Designing a minibinder against the pyridoxal 5'-phosphate synthase subunit PdxT

Target sequence: MIGILGLQGDYAAHGKMLDALAVESRVVKKPDQLSTVDGLIFPGGESTTLIKLMDSWEFWAPLRDFAADGNPIFGTCAGMILLAQGVSNPSQKSLGLIDIDVERNSYGRQVDSFEGTGVWAADGQPRSLPMIFIRAPRIARLGDGVAALATCGDDVVVARQGQVLVASFHPELTSDLSIHRYFVDMVGR

Starting binder sequence: NDDSIERFIRAAMSALESDPNPRPIARHLLRFVKSQKKRVDPSNKRMLAFLDESIAELEELLQ

Co-folded model of the target and the binder:
């Protein structure tokens, strides 16, 4: 059972990706539902609004406990911001579950969204993947224990540390299942 | 961290050796490696040598 955090963002799109993989999913809107899932997808959204919702529903400590128990978490876009160790441009609080620093406004006002082609190299056969960036954060620093799994243009755009996976873009908005399948495999271990 | 970037590049280049159609991936990887060379501290001779070697291999593959 994979949970999808349903505070904000397109959590239904992640549900469709898991349906295509024949994996059961559940929308998580309250912290006590975390005990019913084996892994969690943290969708994108607006990070300031997500913080307010996490405050209101008291998600901070339960999410840290969920991760500390060894349960995988996959954050996309704002989900990556919320999982990061450090957040800048502007600075913002986060869960600190993966040793990366992220910049919130790195792609600038000129580019609110764009499509790119990146290199996915996490599963022993590298391939090009379509990638959709919508006001995407940029990974500015990777800590020693963090593996880079994909790049696009000049940047690392997918990273993993232990049971925490992050993507700066929206894989749920494409037809490519590679990254969701990778996360499903993390949960099944 | 330069070590995480180096590990990614090594894994990607190793996997290209068995790829039946390596040129599209090699083009993207070459762009990334060149951009990393601009960001590396000029005093980090070991990393610069690794990046230069990677560029040479990718450019040879793309010829």
């Amino acid at each position: 059972m994979i949970g999808i955090l349903g505070l904000q963002g397109d959590y239904a799109a992640h549900g469709k990706m898991l349906d295509a993989l024949a994996v059961e999913s559940r929308v998580v809107k309250k912290p006590d539902q975390l005990s019913t899932v084996d892994g969690l997808i943290f969708p994108g959204g607006e990070s300031t609004t997500l913080i307010k919702l996490m405050d209101s529903w008291e998600f901070w400590a339960p999410l840290r406990d969920f991760a500390a128990d060894g349960n995988p978490i996959f954050g996309t876009c704002a989900g990556m911001i919320l999982l990061a160790q450090g957040v800048s441009n502007p600075s913002q609080k986060s869960l600190g579950l993966i040793d990366i620093d992220v910049e919130r406004n790195s792609y600038g006002r000129q580019v609110d969204s764009f499509e790119g082609t990146g290199v996915w190299a996490a599963d022993g056969q590298p391939r090009s993947l379509p990638m959709i960036f919508i006001r995407a954060p940029r990974i500015a620093r990777l800590g020693d224990g963090v593996a880079a799994l994909a790049t696009c243009g000049d940047d690392v755009v997918v990273a993993r540390q232990g049971q925490v996976l992050v993507a700066s873009f929206h894989p749920e908005l494409t037809s490519d299942l590679s990254i969701h399948r990778y996360f499903v495999d993390m949960v099944g271990r | 961290n330069d070590d995480s970037i180096e590990r990614f590049i090594r894994a990607a280049m190793s996997a290209l050796e068995s790829d039946p159609n390596p040129r599209p991936i090699a083009r993207h990887l070459l762009r990334f490696v060149k951009s990393q060379k601009k960001r590396v501290d000029p005093s980090n001779k070991r990393m610069l040598a690794f990046l230069d070697e990677s560029i040479a291999e990718l450019e040879e593959l793309l010829q």

All structures and binding effects described here were predicted by computation, and none was measured in an experiment.

Mutant 1. The starting design served as the first template, and the edit was A15L in helix 1, where the binder's alanine rested against target P126. The mutant was predicted to bind more weakly. It could not be placed reliably on the target, so its new contacts were unknown. Leucine probably needed more room than the proline ring left.

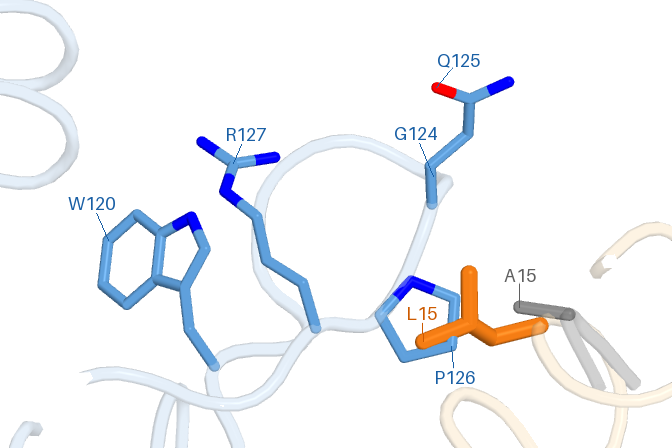
Binder edit A15L overlaid on the template's pose near target G124, Q125, P126 and R127, with the old side chain gray, the new one orange and target residues blue. The close-ups each come from a single predicted structure, whose polar contacts are dashed; the text goes by what most predictions agree on, which may be fewer bonds.

Mutant 2. A12G in helix 1 was combined with Q36D in helix 2. Binder A12 had grazed target P126, and Q36 had hydrogen-bonded to the backbone of target D154. The pair was expected to reduce affinity, and no dependable binding mode emerged. Either edit could have been responsible: glycine tends to loosen a helix, while aspartate would bring a shorter, negatively charged side chain toward an acidic target residue.

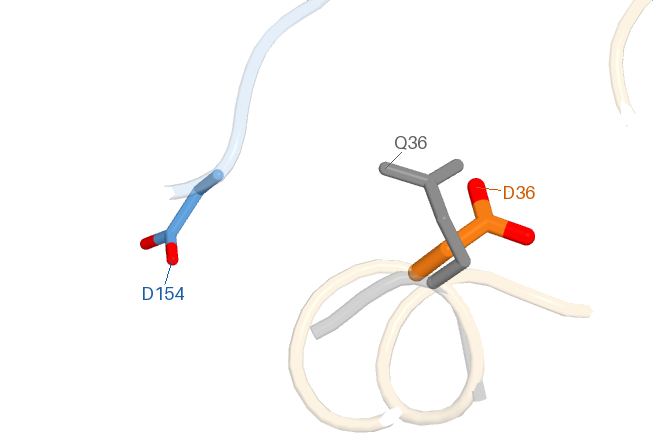
Binder edit Q36D overlaid on the template's pose beside target D154.

Mutant 3. The edits were F8S and H28Y, one in each helix. Binder F8 had lain across target V119, A121 and the strand from A148 to T151, while H28 touched target T117 and V119. This mutant came out behind in the prediction, with its position on the target uncertain. Serine could hardly cover the largely nonpolar patch that phenylalanine had occupied, although the bulkier tyrosine may also have contributed.

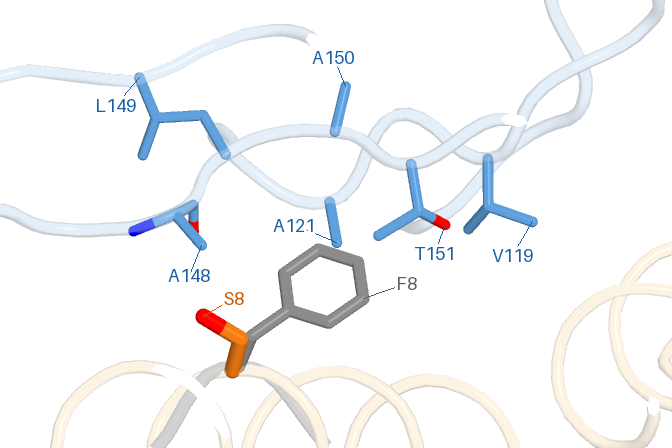
Binder edit F8S overlaid on the template's pose among target V119, A121 and A148 to T151.

Mutant 4. A12S was paired with S35N in helix 2. The binder's alanine had made only light contact with target P126, and its serine had sat against target D154. Together the edits were predicted to diminish binding. The modelled complex was too uncertain to show which mattered. Both new residues suit a helix less well than those they replaced, offering one possible explanation.

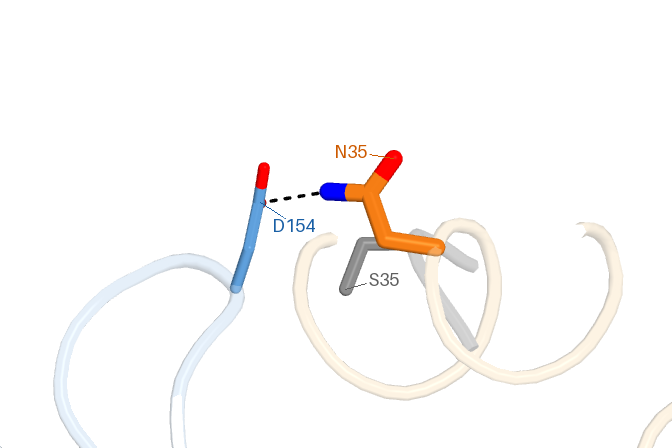
Binder edit S35N beside target D154.

Mutant 5. L16I in helix 1 came with R31Q in helix 2. Binder L16 had no consistent contact with the target, whereas R31 touched target G153 and formed a salt bridge with D154. The mutant was expected to be a stronger binder and became the template. I16 brushed target P126, and Q31 kept the G153 contact without the salt bridge. That charge pair was apparently dispensable, but these small contact changes did not explain the gain or assign it to either edit.

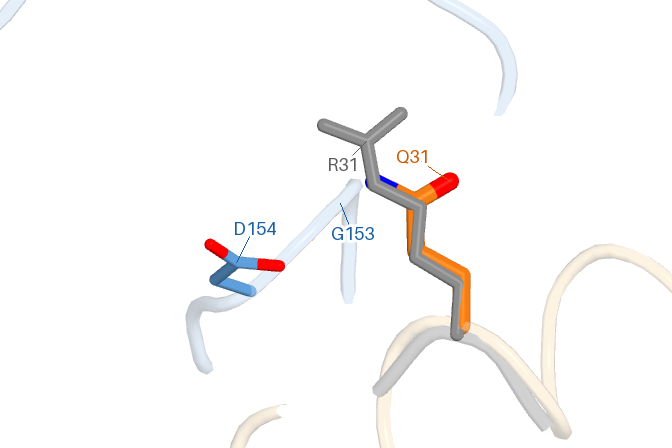
Binder edit R31Q near target G153 and D154.

Mutant 6. D19Q changed a binder loop residue that had just reached target P126. The edit was predicted to boost binding and was carried forward. Glutamine lay against both Q125 and P126 of the target. Its longer, neutral side chain probably settled onto this loop more readily than a short carboxylate, which is costly to shield from water.

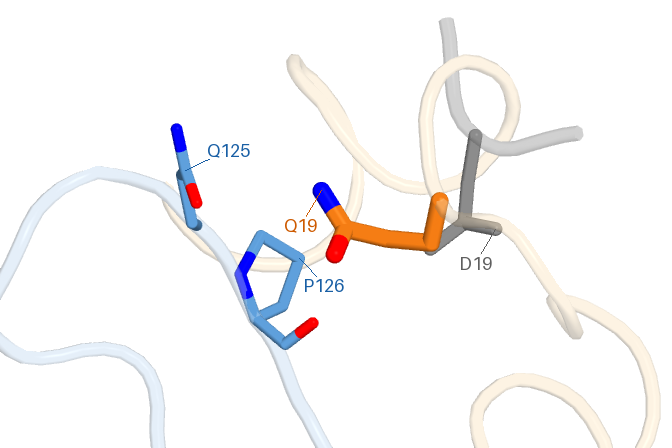
Binder edit D19Q near target Q125 and P126.

Mutant 7. R7H in helix 1 was made together with F32Q in helix 2. Binder R7 had skimmed target V146, while F32 nestled against target T151, D154, D155 and V156. The mutant was predicted to bind far more weakly and had no trustworthy placement. Losing the broad aromatic face seemed the likelier cause, since F32 had much more contact to lose, but R7H was not tested separately.

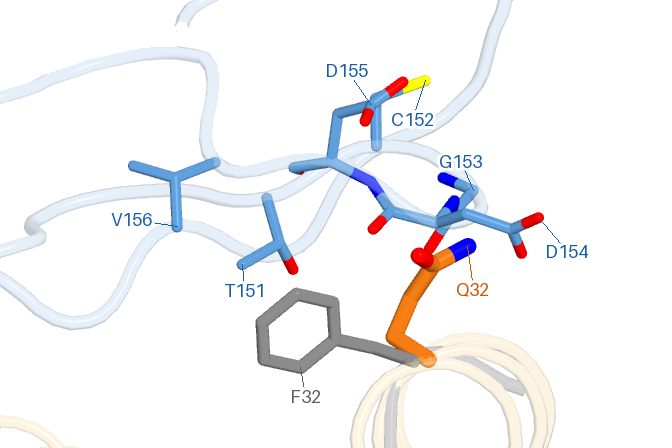
Binder edit F32Q overlaid on the template's pose near target T151 to V156.

Mutant 8. The single edit H28M replaced a helix 2 histidine that rested on target T117. It was expected to reduce affinity sharply, and the prediction did not settle on a reliable complex. A compact ring able to form hydrogen bonds may have suited the edge of this target strand better than a flexible, nonpolar methionine.

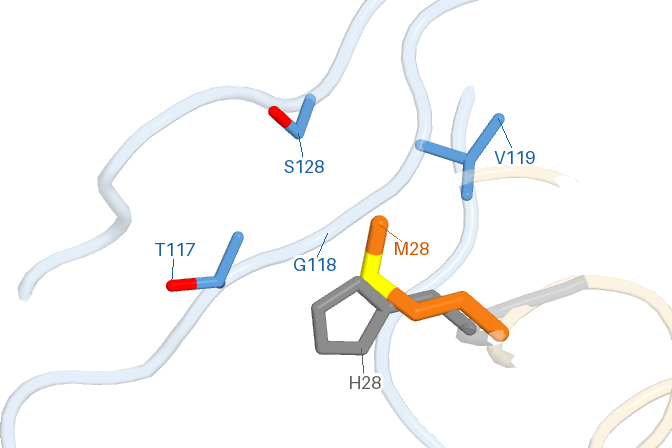
Binder edit H28M near target T117, G118, V119 and S128.

Mutant 9. N1L at the binder's N-terminus accompanied F32L. In the template, N1 had made a backbone-to-backbone hydrogen bond with target L142, along with hydrogen bonds to the G143 backbone and to D144. F32 had covered target T151 and D154 to V156. The mutant came out far behind in the prediction, and its contacts could not be established. Leucine has neither asparagine's hydrogen-bonding side chain nor phenylalanine's flat ring, so either loss could have counted.

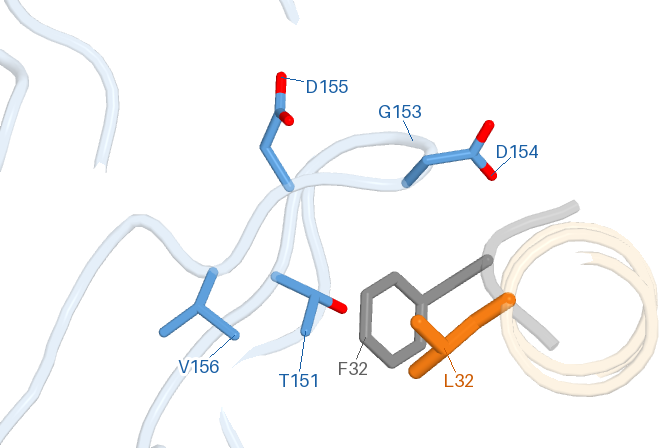
Binder edit F32L near target T151 and G153 to V156.

Mutant 10. P24E and I25L altered neighboring residues in helix 2. Binder P24 had lightly touched target S128, and I25 had leaned on target V119, P126 and R127. The pair was expected to enhance affinity greatly, and this mutant became the template. E24 grazed target T117 and S128, while L25 kept the same partners as isoleucine. Such similar contacts did not account for so large a gain. Replacing a proline and a beta-branched residue may have steadied the helix, or leucine may have fitted better, but neither edit was isolated.

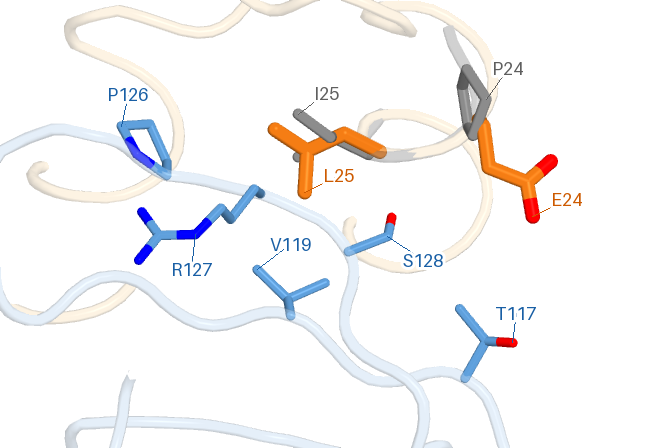
Binder edits I25L and P24E near target T117, V119, P126, R127 and S128.

Mutant 11. A12L enlarged a binder residue that sat at the fringe of target V119, A121 and P126. The result was expected to be a much weaker binder. L12 did press against V119 and P126, but binder F8 lost its own contact with V119. Elsewhere, binder S4 gained a hydrogen bond to the target's G143 backbone, I5 reached target L142, and H28 met V119. The leucine apparently shifted the interface in a way the added contacts could not offset. Since glycine and serine had also appeared in unfavorable pairs, alanine may have offered the right mix of small size and helix stability.

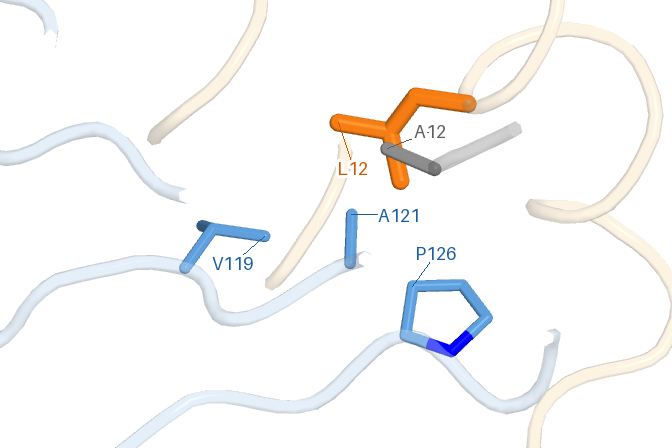
Binder edit A12L near target V119, A121 and P126.

Mutant 12. Q19K and E24F revisited two previously edited positions. Binder Q19 had rested on target P126, and E24 had made glancing contact with target T117 and S128. The combination was predicted to diminish binding severely, leaving no credible arrangement of the two proteins. Lysine restored a charge where neutral glutamine had outperformed aspartate, and phenylalanine put a large nonpolar ring beside small polar target residues. Either could have been a poor match.

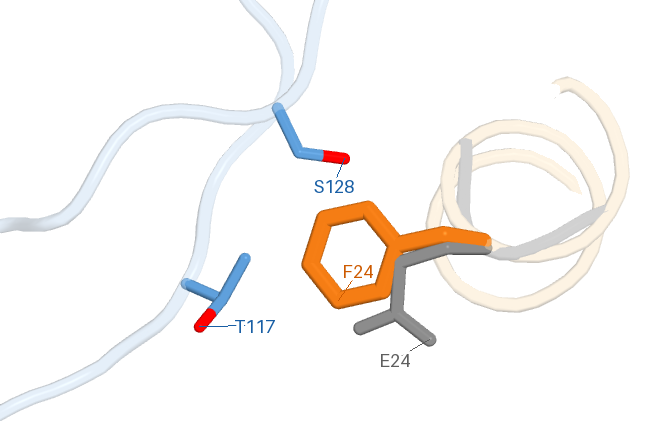
Binder edit E24F overlaid on the template's pose near target T117 and S128.

Mutant 13. N1S and S4P changed the binder's N-terminal end. N1 had shared a backbone hydrogen bond with target L142 and touched D144, while S4 in helix 1 had hydrogen-bonded to the backbone of target V146. Predicted binding was essentially unchanged, and the template was kept. S1 made no lasting contact, and P4 only skimmed target L142 to D144, V146 and A148. Binder R7, however, gained a hydrogen bond to the V146 backbone, which may have made up for the losses.

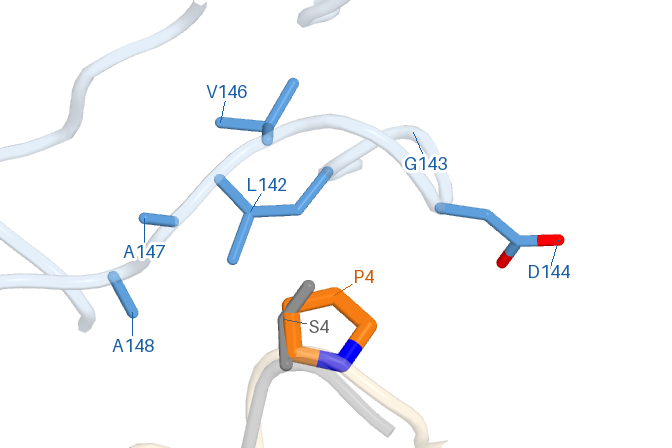
Binder edit S4P near target L142 to D144 and V146 to A148.

Mutant 14. L25M was combined with F32L, both in helix 2. Binder L25 had sat against target V119, P126 and R127, and F32 against target T151 and D154 to V156. The mutant was predicted to bind much more weakly, with no well-defined place on the target. Its overlap with mutant 9 pointed to F32L and suggested that nonpolar character alone could not replace the ring, although the more flexible methionine may have added a cost.

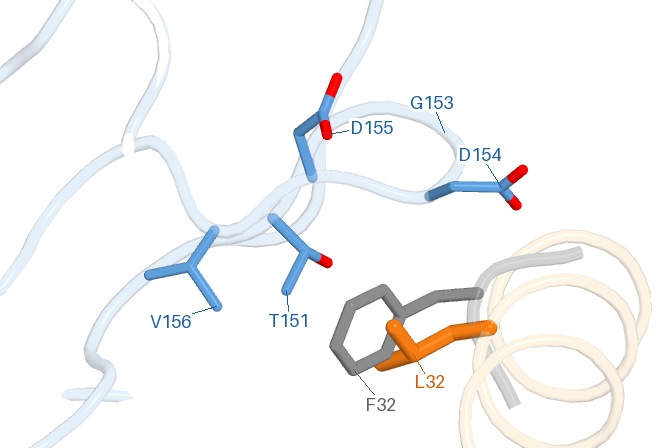
Binder edit F32L near target T151 and G153 to V156.

Mutant 15. A12L was paired with F32N. Binder A12 had lightly contacted target V119, A121 and P126, while F32 lay over target T151 and D154 to V156. These edits came out far behind in the prediction, and the new contacts were unresolved. A12L alone had already carried a large predicted penalty, so this result said little about asparagine itself.

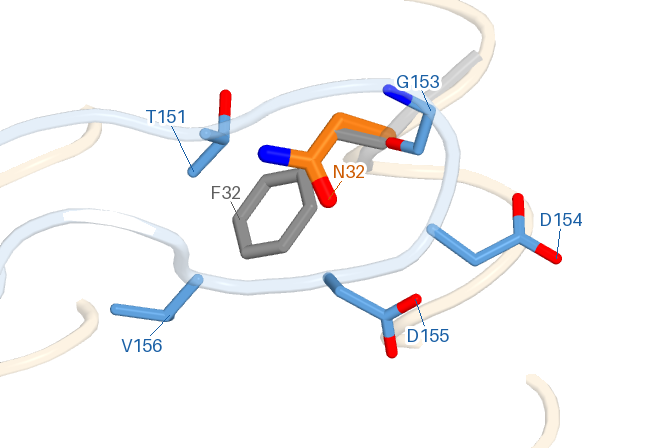
Binder edit F32N overlaid on the template's pose near target T151 and G153 to V156.

The best design overall was mutant 10, which carried L16I, D19Q, P24E, I25L and R31Q. It was expected to be a much stronger binder than the starting design, and its interface was modelled with confidence.

Final binder sequence: NDDSIERFIRAAMSAIESQPNPRELARHLLQFVKSQKKRVDPSNKRMLAFLDESIAELEELLQ

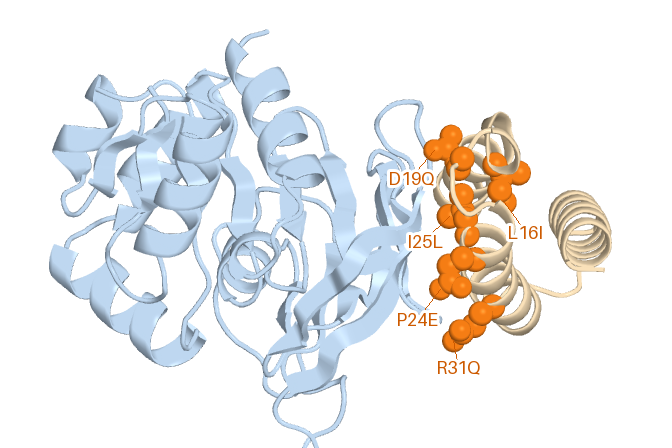
The whole final complex, with the target pale blue, the binder pale orange and side chains that differ from the start shown as orange spheres.

The predictions favored an interface built around two binder phenylalanines: F8 over target V119, A121 and A148 to T151, and F32 over target T151 and D154 to V156. Every mutant that replaced either ring fell behind, though each also carried another edit. Binder position 28 favored histidine, which in the best design touched target T117 and hydrogen-bonded to its backbone.

Around target P126, the predictions favored alanine at binder positions 12 and 15, neutral glutamine at 19, and leucine at 25 in combination with glutamate at 24. Near the target's acidic D154 and D155, the best design retained binder S35, Q36 and R39. The latter two hydrogen-bonded to the D154 backbone, and R39 formed a salt bridge with D155 despite lying close to the positively charged target R138. A salt bridge from binder position 31 appeared unnecessary, and the contacts of N1 and S4 appeared replaceable.

The clearest edits to avoid, each predicted to weaken binding on its own, were leucine at binder position 12 or 15 and methionine at 28. More tentatively, the predictions argued against giving up either phenylalanine or placing an acidic side chain at binder position 36, next to target D154.